Interviewer: The target is the transcriptional regulator MraZ from Algoriphagus: MFNSQYDCKLDPKGRLVLPAKIKAAIPEANGSALMLRMAEDKCLALYPMNEYKKLESQVRSLSINNAEQRKLQRSFFITSVEVELDSSGRLLIPKIYQSYGELEKEVVVVGMGSRIEIWNPDKYLQNIISDPADLSQLMEKYLS

The starting minibinder is: SNDPDALVEVTPNQQMLMRAVLLWLDGALAADPGNREYRSLTRELRALYEKPSDIFTQREYRKMKRLVRRSVAAILAAQ

In silico complex, binder last:
Amino acid sequence: MFNSQYDCKLDPKGRLVLPAKIKAAIPEANGSALMLRMAEDKCLALYPMNEYKKLESQVRSLSINNAEQRKLQRSFFITSVEVELDSSGRLLIPKIYQSYGELEKEVVVVGMGSRIEIWNPDKYLQNIISDPADLSQLMEKYLS
Amino acid sequence: SNDPDALVEVTPNQQMLMRAVLLWLDGALAADPGNREYRSLTRELRALYEKPSDIFTQREYRKMKRLVRRSVAAILAAQ
């Protein structure tokens, strides 16, 4: 259940060193730029540029004359920001994104196929264990 | 096996289970702030979770197991 996550830390400036296996999964042709977004459930999503462009194309195909779809387009672009990996494999998470994700010193980084997710550890557990019956099953498994 | 001073390692999965139970207890206490059972369970389990070492005495380990079982039962009963 928790076997494919990485426990990471933010430094005092809000910089995150990506785990080596996560960084290695970024296409070499991508370069140093990644797109950071406010995702569902208080998580942050980090995309290689090719994956972000696929998502952007879907959003741009929405009708600008439909008020609900226009609101979705604005929300998509407002919640997106480009970030750069530095030579040390670090990226700066802007303060407003840290606040949205409720990020502190400890974060969880998860590779999710086309995107990387950055979580507050407690929010991550709440998303994985969303039913108290799951607690009972884990208790039986891990407490003999 | 019955020596209360014997040393036992709390596994990473058991540490994560304690953290998850504490999150659920915090939610239950927020919904019912006057609940003395939730308050007591939260305080006692958090004290064990926050120990600086993953090495417990057998007495502490048995207490952890009782607290987790009581907490999960209380959480389920509130559903």
């Amino acid at each position: 259940m928790f076997n494919s996550q990485y426990d990471c830390k933010l430094d005092p400036k809000g910089r995150l060193v990506l785990p080596a296996k996560i960084k290695a999964a970024i296409p070499e042709a991508n370069g140093s730029a990644l797109m950071l977004r406010m995702a569902e459930d208080k998580c942050l999503a980090l995309y290689p540029m090719n994956e972000y462009k696929k998502l952007e194309s879907q959003v741009r195909s929405l009708s600008i004359n439909n008020a609900e779809q226009r609101k979705l387009q604005r929300s998509f672009f407002i919640t997106s920001v480009e970030v750069e990996l530095d030579s040390s494999g670090r990226l700066l998470i802007p303060k407003i994104y840290q606040s949205y994700g409720e990020l502190e010193k400890e974060v969880v980084v998860v590779g999710m196929g086309s995107r990387i997710e950055i979580w507050n550890p407690d929010k991550y557990l709440q998303n994985i264990i969303s039913d108290p019956a799951d607690l009972s099953q884990l208790m039986e498994k891990y407490l003999s | 096996s019955n020596d209360p001073d014997a040393l036992v390692e709390v596994t990473p999965n058991q540490q994560m289970l304690m953290r998850a139970v504490l999150l659920w207890l915090d939610g239950a206490l927020a919904a019912d702030p006057g609940n003395r059972e939730y308050r007591s369970l939260t305080r006692e389990l958090r004290a064990l979770y926050e120990k600086p070492s993953d090495i417990f005495t057998q007495r502490e380990y048995r207490k952890m197991k009782r607290l987790v079982r009581r907490s999960v039962a209380a959480i389920l009963a509130a559903q």

Designer: All structures and binding changes here are computed predictions, not measurements.

Interviewer: What does Arg19→Tyr do in the binder's first helix?

Designer: The modelled interface deteriorates. Arg19 forms a salt bridge with target Asp122 and leans on Leu125, whereas the mutant cannot be placed reliably. Losing the positive charge is a likely cause.

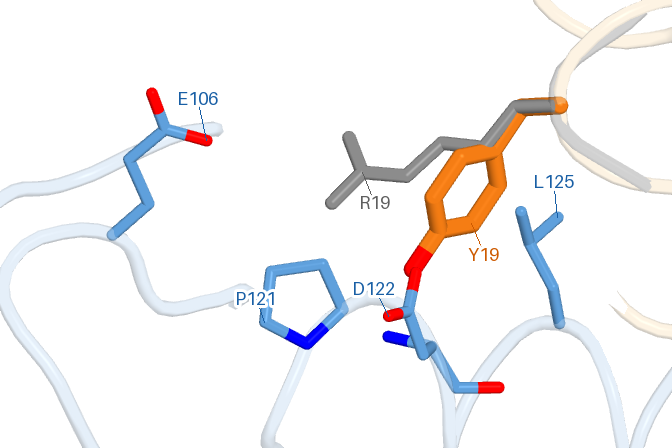
Arg19→Tyr laid onto the earlier pose near target Glu106, Asp122 and Leu125, with the old side chain gray, the new one orange and target residues blue. The close-ups each come from a single predicted structure, whose polar contacts are dashed; the text counts only contacts that most of the models share.

Interviewer: And Trp24→Leu, further along that helix?

Designer: It is expected to hurt badly. Trp24 hydrogen-bonds to the backbone of target Ile129 and covers Ser130, Asp131, Pro132 and Leu135. Leucine has neither the ring's breadth nor its NH donor, which may be why no dependable pose emerges.

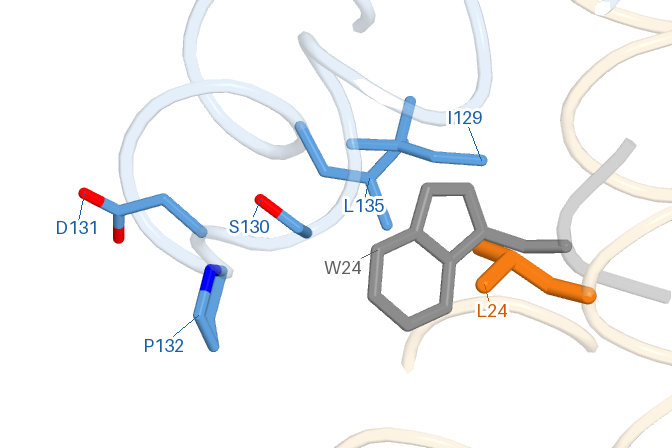
Trp24→Leu beside target Ile129, Pro132 and Leu135.

Interviewer: How about Gln15→Lys?

Designer: The modelled interface improves, making this the running best. Neither side chain touches the target consistently. Binder Ala20 gains contact with target Leu125, but the contacts offer no direct explanation.

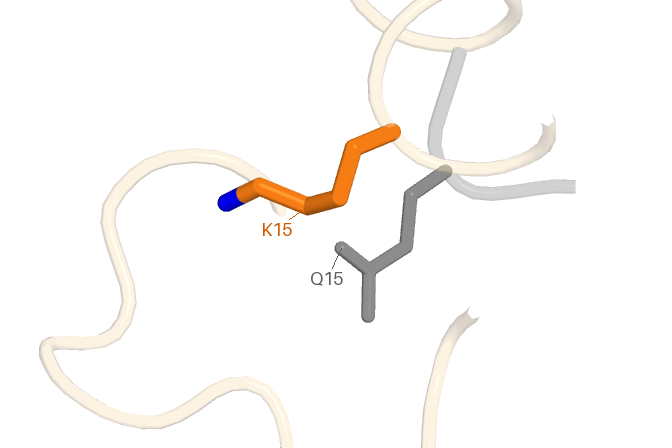
Gln15→Lys, with no target residue close enough to draw.

Interviewer: What comes of Asn13→Asp + Ala20→Leu?

Designer: A sharp deterioration, with no trustworthy placement of the mutant. In the running best, Asn13 touches target Phe2 and Tyr142, and Ala20 meets Leu125. Either the added charge or the added bulk could be responsible.

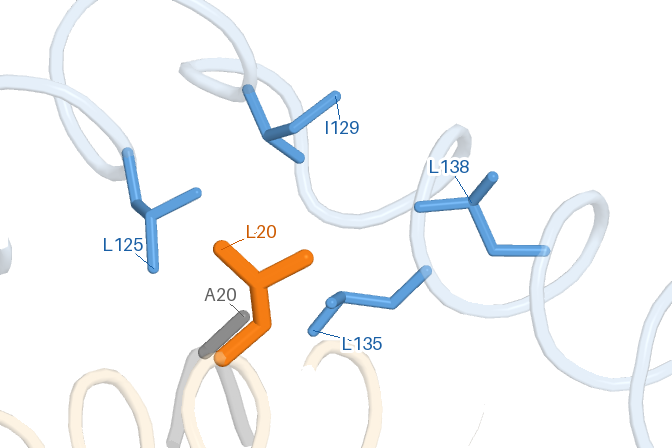
Ala20→Leu near target Leu125, Ile129, Leu135 and Leu138.

Interviewer: And Leu23→Ile?

Designer: That is expected to hurt. Isoleucine keeps leucine's contacts with target Asp122 and Leu125 and adds Gln126, so lost contacts are not the explanation. Its branching next to the backbone may suit the helix less well.

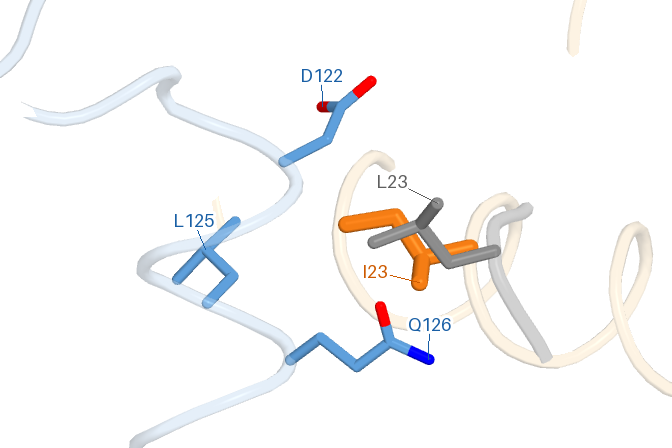
Leu23→Ile beside target Asp122, Leu125 and Gln126.

Interviewer: What about Arg19→Ile + Gln79→Val?

Designer: The modelled interface deteriorates severely, and the pose becomes uncertain. In the running best, Arg19 pairs with target Glu106 and Asp122, while Gln79, at the binder's tip, touches Pro132. Losing those salt bridges would fit the tyrosine result, though valine may contribute.

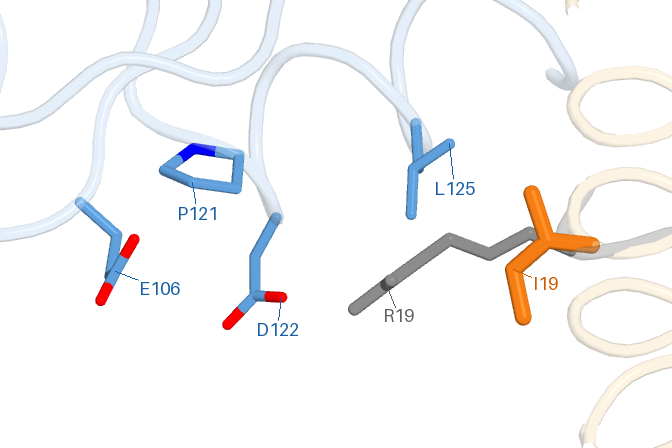
Arg19→Ile near target Glu106, Pro121, Asp122 and Leu125.

Interviewer: How does Ala20→Ile fare?

Designer: It is expected to hurt greatly. Alanine sits against target Leu125, but isoleucine leaves the binder without a convincing pose. Together with the leucine mutant, this suggests there is little room here.

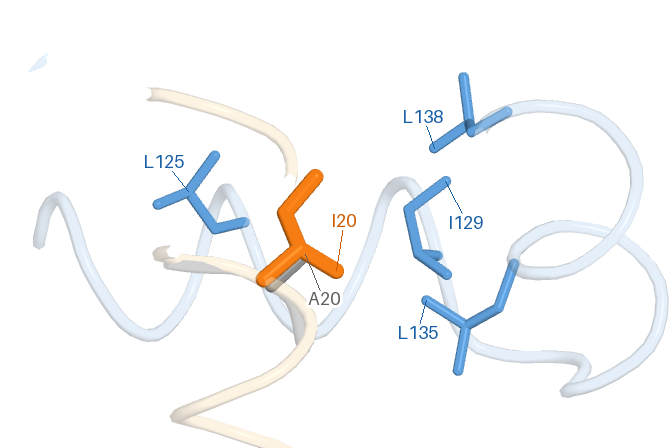
Ala20→Ile near target Leu125, Ile129, Leu135 and Leu138.

Interviewer: And Gln14→Ala + Lys65→Met?

Designer: The modelled interface deteriorates markedly, and no reliable arrangement is found. Gln14 hydrogen-bonds to the backbone of target Tyr142, and both it and Lys65, in the third helix, touch Leu143. Alanine cannot make that side-chain bond, but the two effects are not separated.

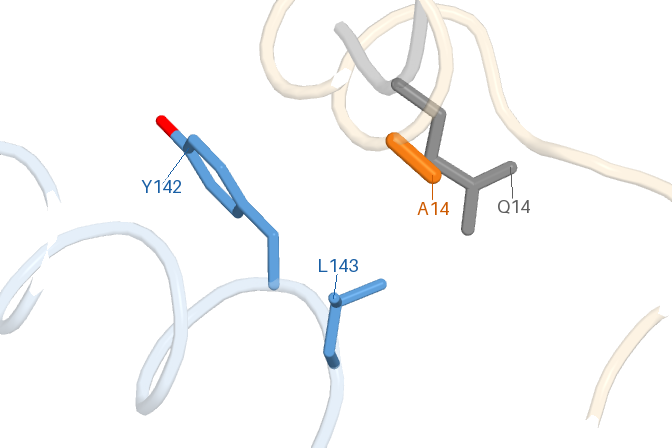
Gln14→Ala beside target Tyr142 and Leu143.

Interviewer: What happens with Ala20→Ser?

Designer: The modelled interface improves, and this mutant becomes the running best. In place of alanine's contact with target Leu125, serine rests against Ile129 and hydrogen-bonds to its backbone. It plausibly offers a polar group while staying small enough to fit.

The pose also shifts. Binder Lys15 and Arg19 now reach target Glu40, the arginine through a salt bridge. Binder Met16 trades target Leu125 for Asn127, while Gln14 loses target Leu143 and Leu17 loses target Leu138. The gain may therefore reflect the whole rearrangement.

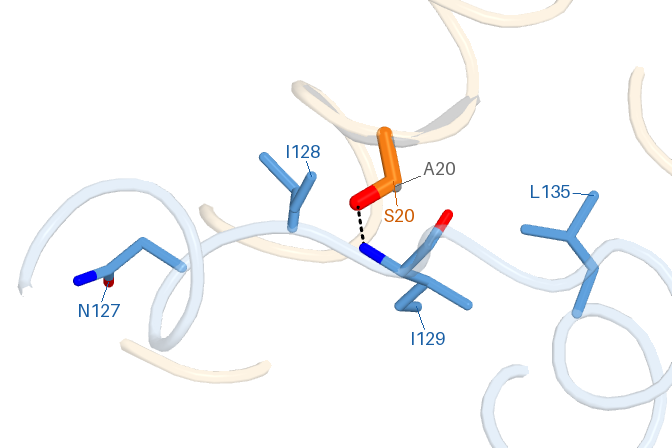
Ala20→Ser, with the old binder laid onto the new pose, near target Asn127, Ile128, Ile129 and Leu135.

Interviewer: What about Glu50→Gln + Pro52→Tyr, in the second helix and the loop after it?

Designer: The pair is expected to help, and both are carried into the running best. Glu50 hydrogen-bonds to target Ser114, whereas glutamine only grazes that area. Pro52 touches target Leu55, Gln58 and Val59. Tyrosine extends across Leu55, Val59, Leu62 and Phe76, hydrogen-bonds to the Leu72 backbone, and bonds to Gln58 through its own backbone. Binder Tyr49 also gains contact with target Arg115. Filling a hydrophobic patch is an appealing explanation, though neither substitution is seen alone.

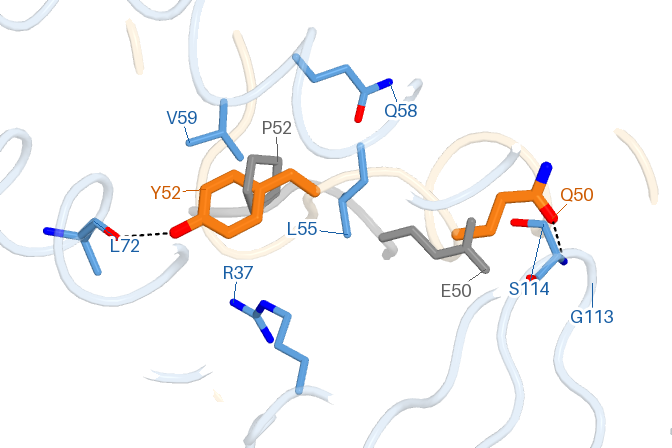
Pro52→Tyr and Glu50→Gln near target Leu55, Gln58, Val59, Leu72 and Ser114.

Interviewer: Back in the first helix, what does Met16→Thr do?

Designer: The modelled interface deteriorates substantially. Methionine spans target Asn127, Ile129 and Tyr142. Threonine hydrogen-bonds to Asn127 and touches Ile128 but loses Ile129 and Tyr142, and binder Leu23 and Trp24 lose target Phe2. The new bond apparently cannot replace a long, flexible hydrophobic side chain.

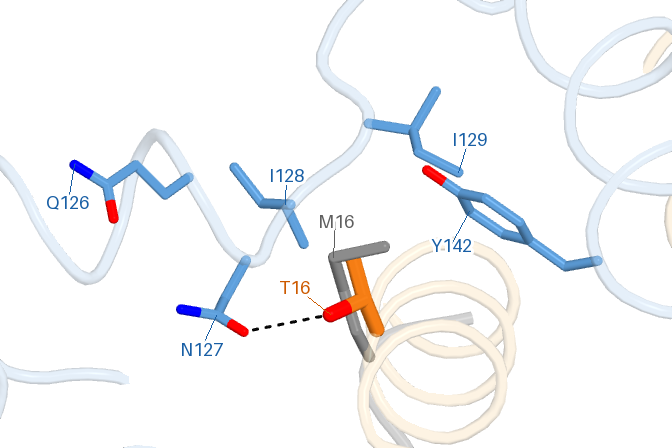
Met16→Thr near target Asn127, Ile128, Ile129 and Tyr142.

Interviewer: And Thr11→Ser, in the loop before that helix?

Designer: It is expected to hurt a great deal. Neither residue has a lasting target contact. Binder Tyr49 loses contact with target Arg115 and Glu117, so the effect may be indirect, but its size is unexplained.

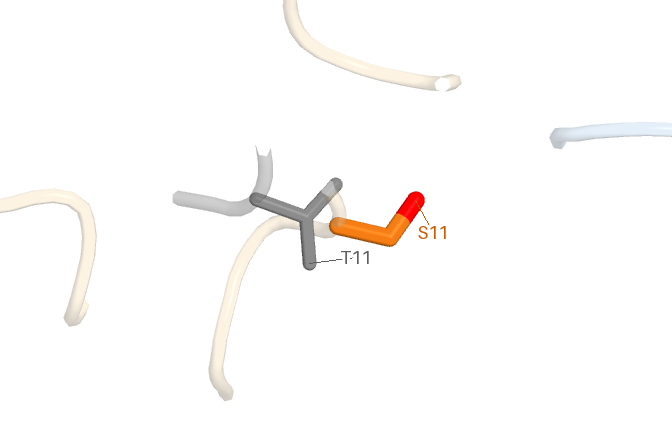
Thr11→Ser, with no target residue within drawing range.

Interviewer: What of Ala28→Val?

Designer: Here the modelled interface deteriorates steeply. Neither side chain engages the target steadily, yet binder Leu23 and Trp24 lose target Phe2, and Tyr49 loses target Arg115. Valine favors helices less than alanine does and might disturb the first helix.

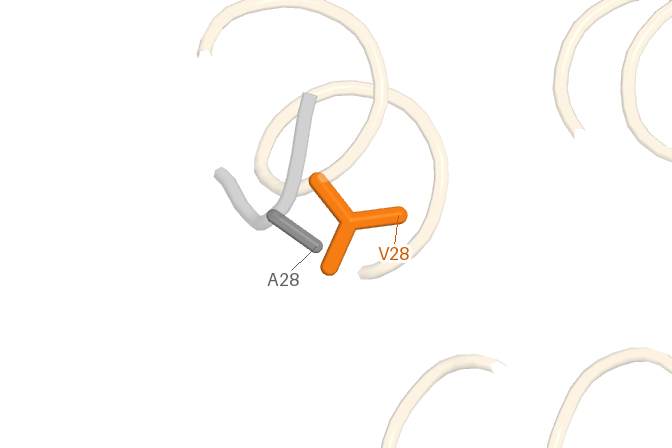
Ala28→Val, with no target residue near enough to show.

Interviewer: How about Asn13→Asp + Asp54→Pro?

Designer: The modelled interface is essentially unchanged, so the running best stays. Position 13 touches target Tyr142 either way. Proline removes a negative charge near target Glu40 and just brushes Leu72, while binder Met64 loses target Leu143. The effects could cancel, but this hints that Leu20 was the trouble in the earlier Asp13 mutant, albeit in another pose.

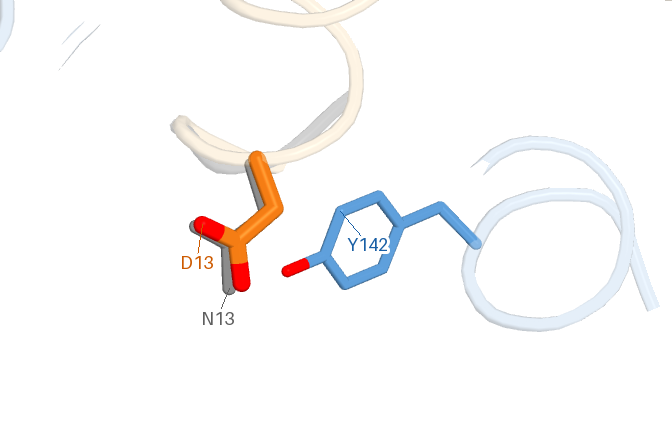
Asn13→Asp beside target Tyr142.

Interviewer: And Arg19→Gln?

Designer: That is expected to hurt considerably. Arg19 now forms salt bridges with target Glu40 and Glu117, lies against Met112 and Trp119, and hydrogen-bonds to the Asn127 backbone. Of these partners, glutamine keeps only Trp119 and Glu117, the latter through a hydrogen bond. Charge and reach seem to matter in both poses.

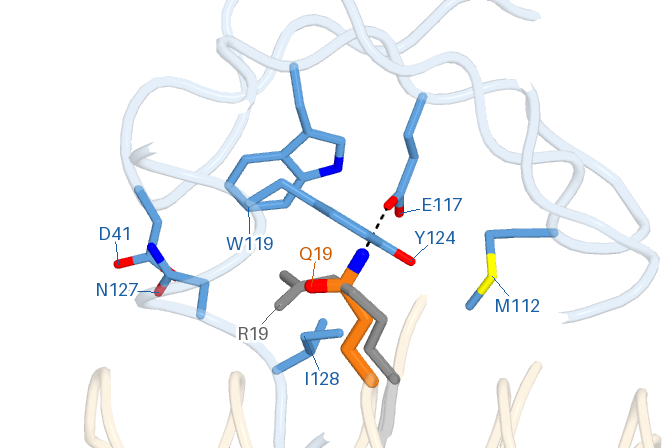
Arg19→Gln near target Met112, Glu117, Trp119 and Asn127.

Interviewer: What does Leu7→Tyr do in the binder's first strand?

Designer: It leaves the modelled interface about the same and is not kept. Leucine skims target Leu62, Ser63 and Gln69, while tyrosine settles against Leu62 and Gln69. Closer contact here brings no evident benefit.

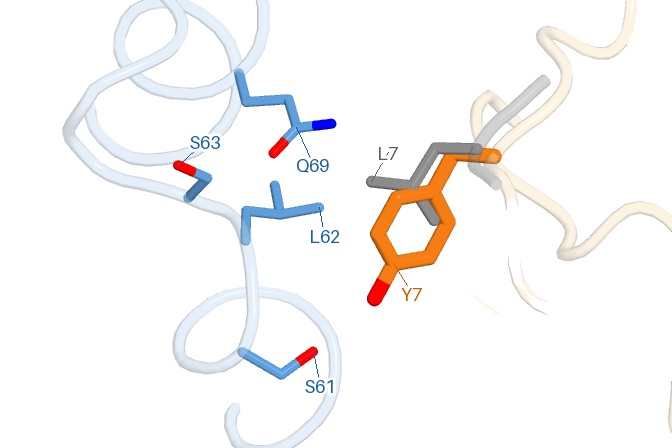
Leu7→Tyr near target Leu62, Ser63 and Gln69.

Interviewer: And Gly27→His + Tyr52→Met?

Designer: The modelled interface deteriorates strongly. Position 27, in the first helix, makes no consistent target contact either way. Met52 keeps target Leu55, Val59 and Phe76 and adds Arg37, but loses Leu62 and the hydrogen bonds to Gln58 and Leu72. That suggests tyrosine's ring and hydroxyl matter, although histidine may share the blame.

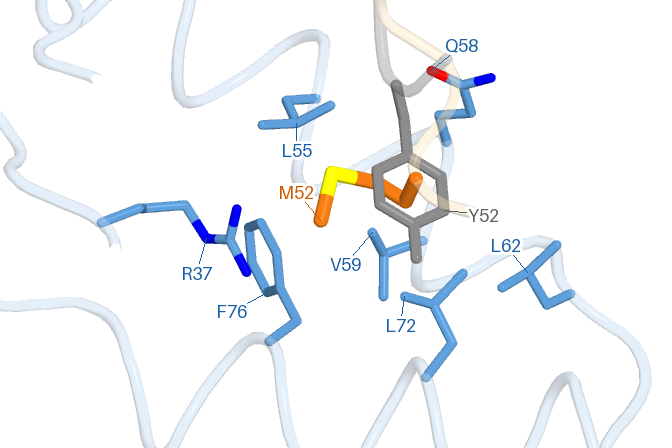
Tyr52→Met near target Arg37, Leu55, Val59, Leu62, Leu72 and Phe76.

Interviewer: Which design comes out best overall?

Designer: The one carrying Gln15→Lys + Ala20→Ser + Glu50→Gln + Pro52→Tyr. Its modelled interface is confidently placed and greatly improved over the start.

Its sequence is: SNDPDALVEVTPNQKMLMRSVLLWLDGALAADPGNREYRSLTRELRALYQKYSDIFTQREYRKMKRLVRRSVAAILAAQ

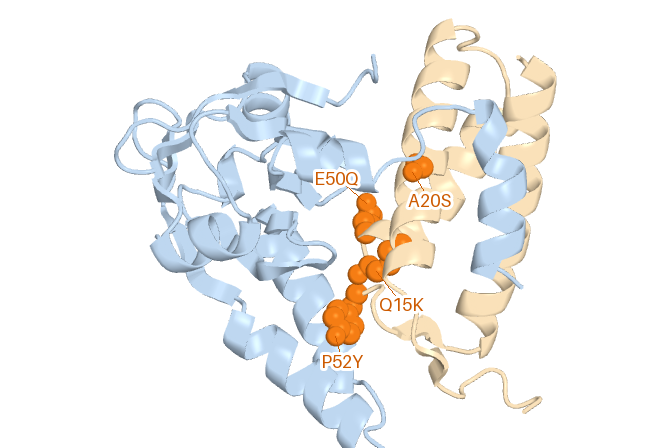
The final complex, with the target pale blue, the binder pale orange and side chains that differ from the start as orange spheres.

Interviewer: What does this target want from a binder?

Designer: In the first helix, the predictions favor arginine at 19 between target Glu40 and Glu117, and lysine at 15, which ends up pairing with Glu40. They favor a small hydrogen-bonding residue at 20 and tryptophan at 24, both engaging the target's Ile129 backbone, and a long hydrophobic side chain at 16.

Binder Tyr52 suits the patch around target Leu55, Val59 and Phe76, and Gln14 bonds to target Tyr142, though both are judged only from paired substitutions. Binder Leu17, Val68, Val72 and Leu76 supply hydrophobic cover along the target's last helix, but are never varied.

The predictions argue against bulk at 20, an uncharged residue at 19, smaller side chains at 16 or 24, and isoleucine at 23. They also favor keeping Thr11 and Ala28, where modest changes are expected to hurt greatly despite no steady contact with the target.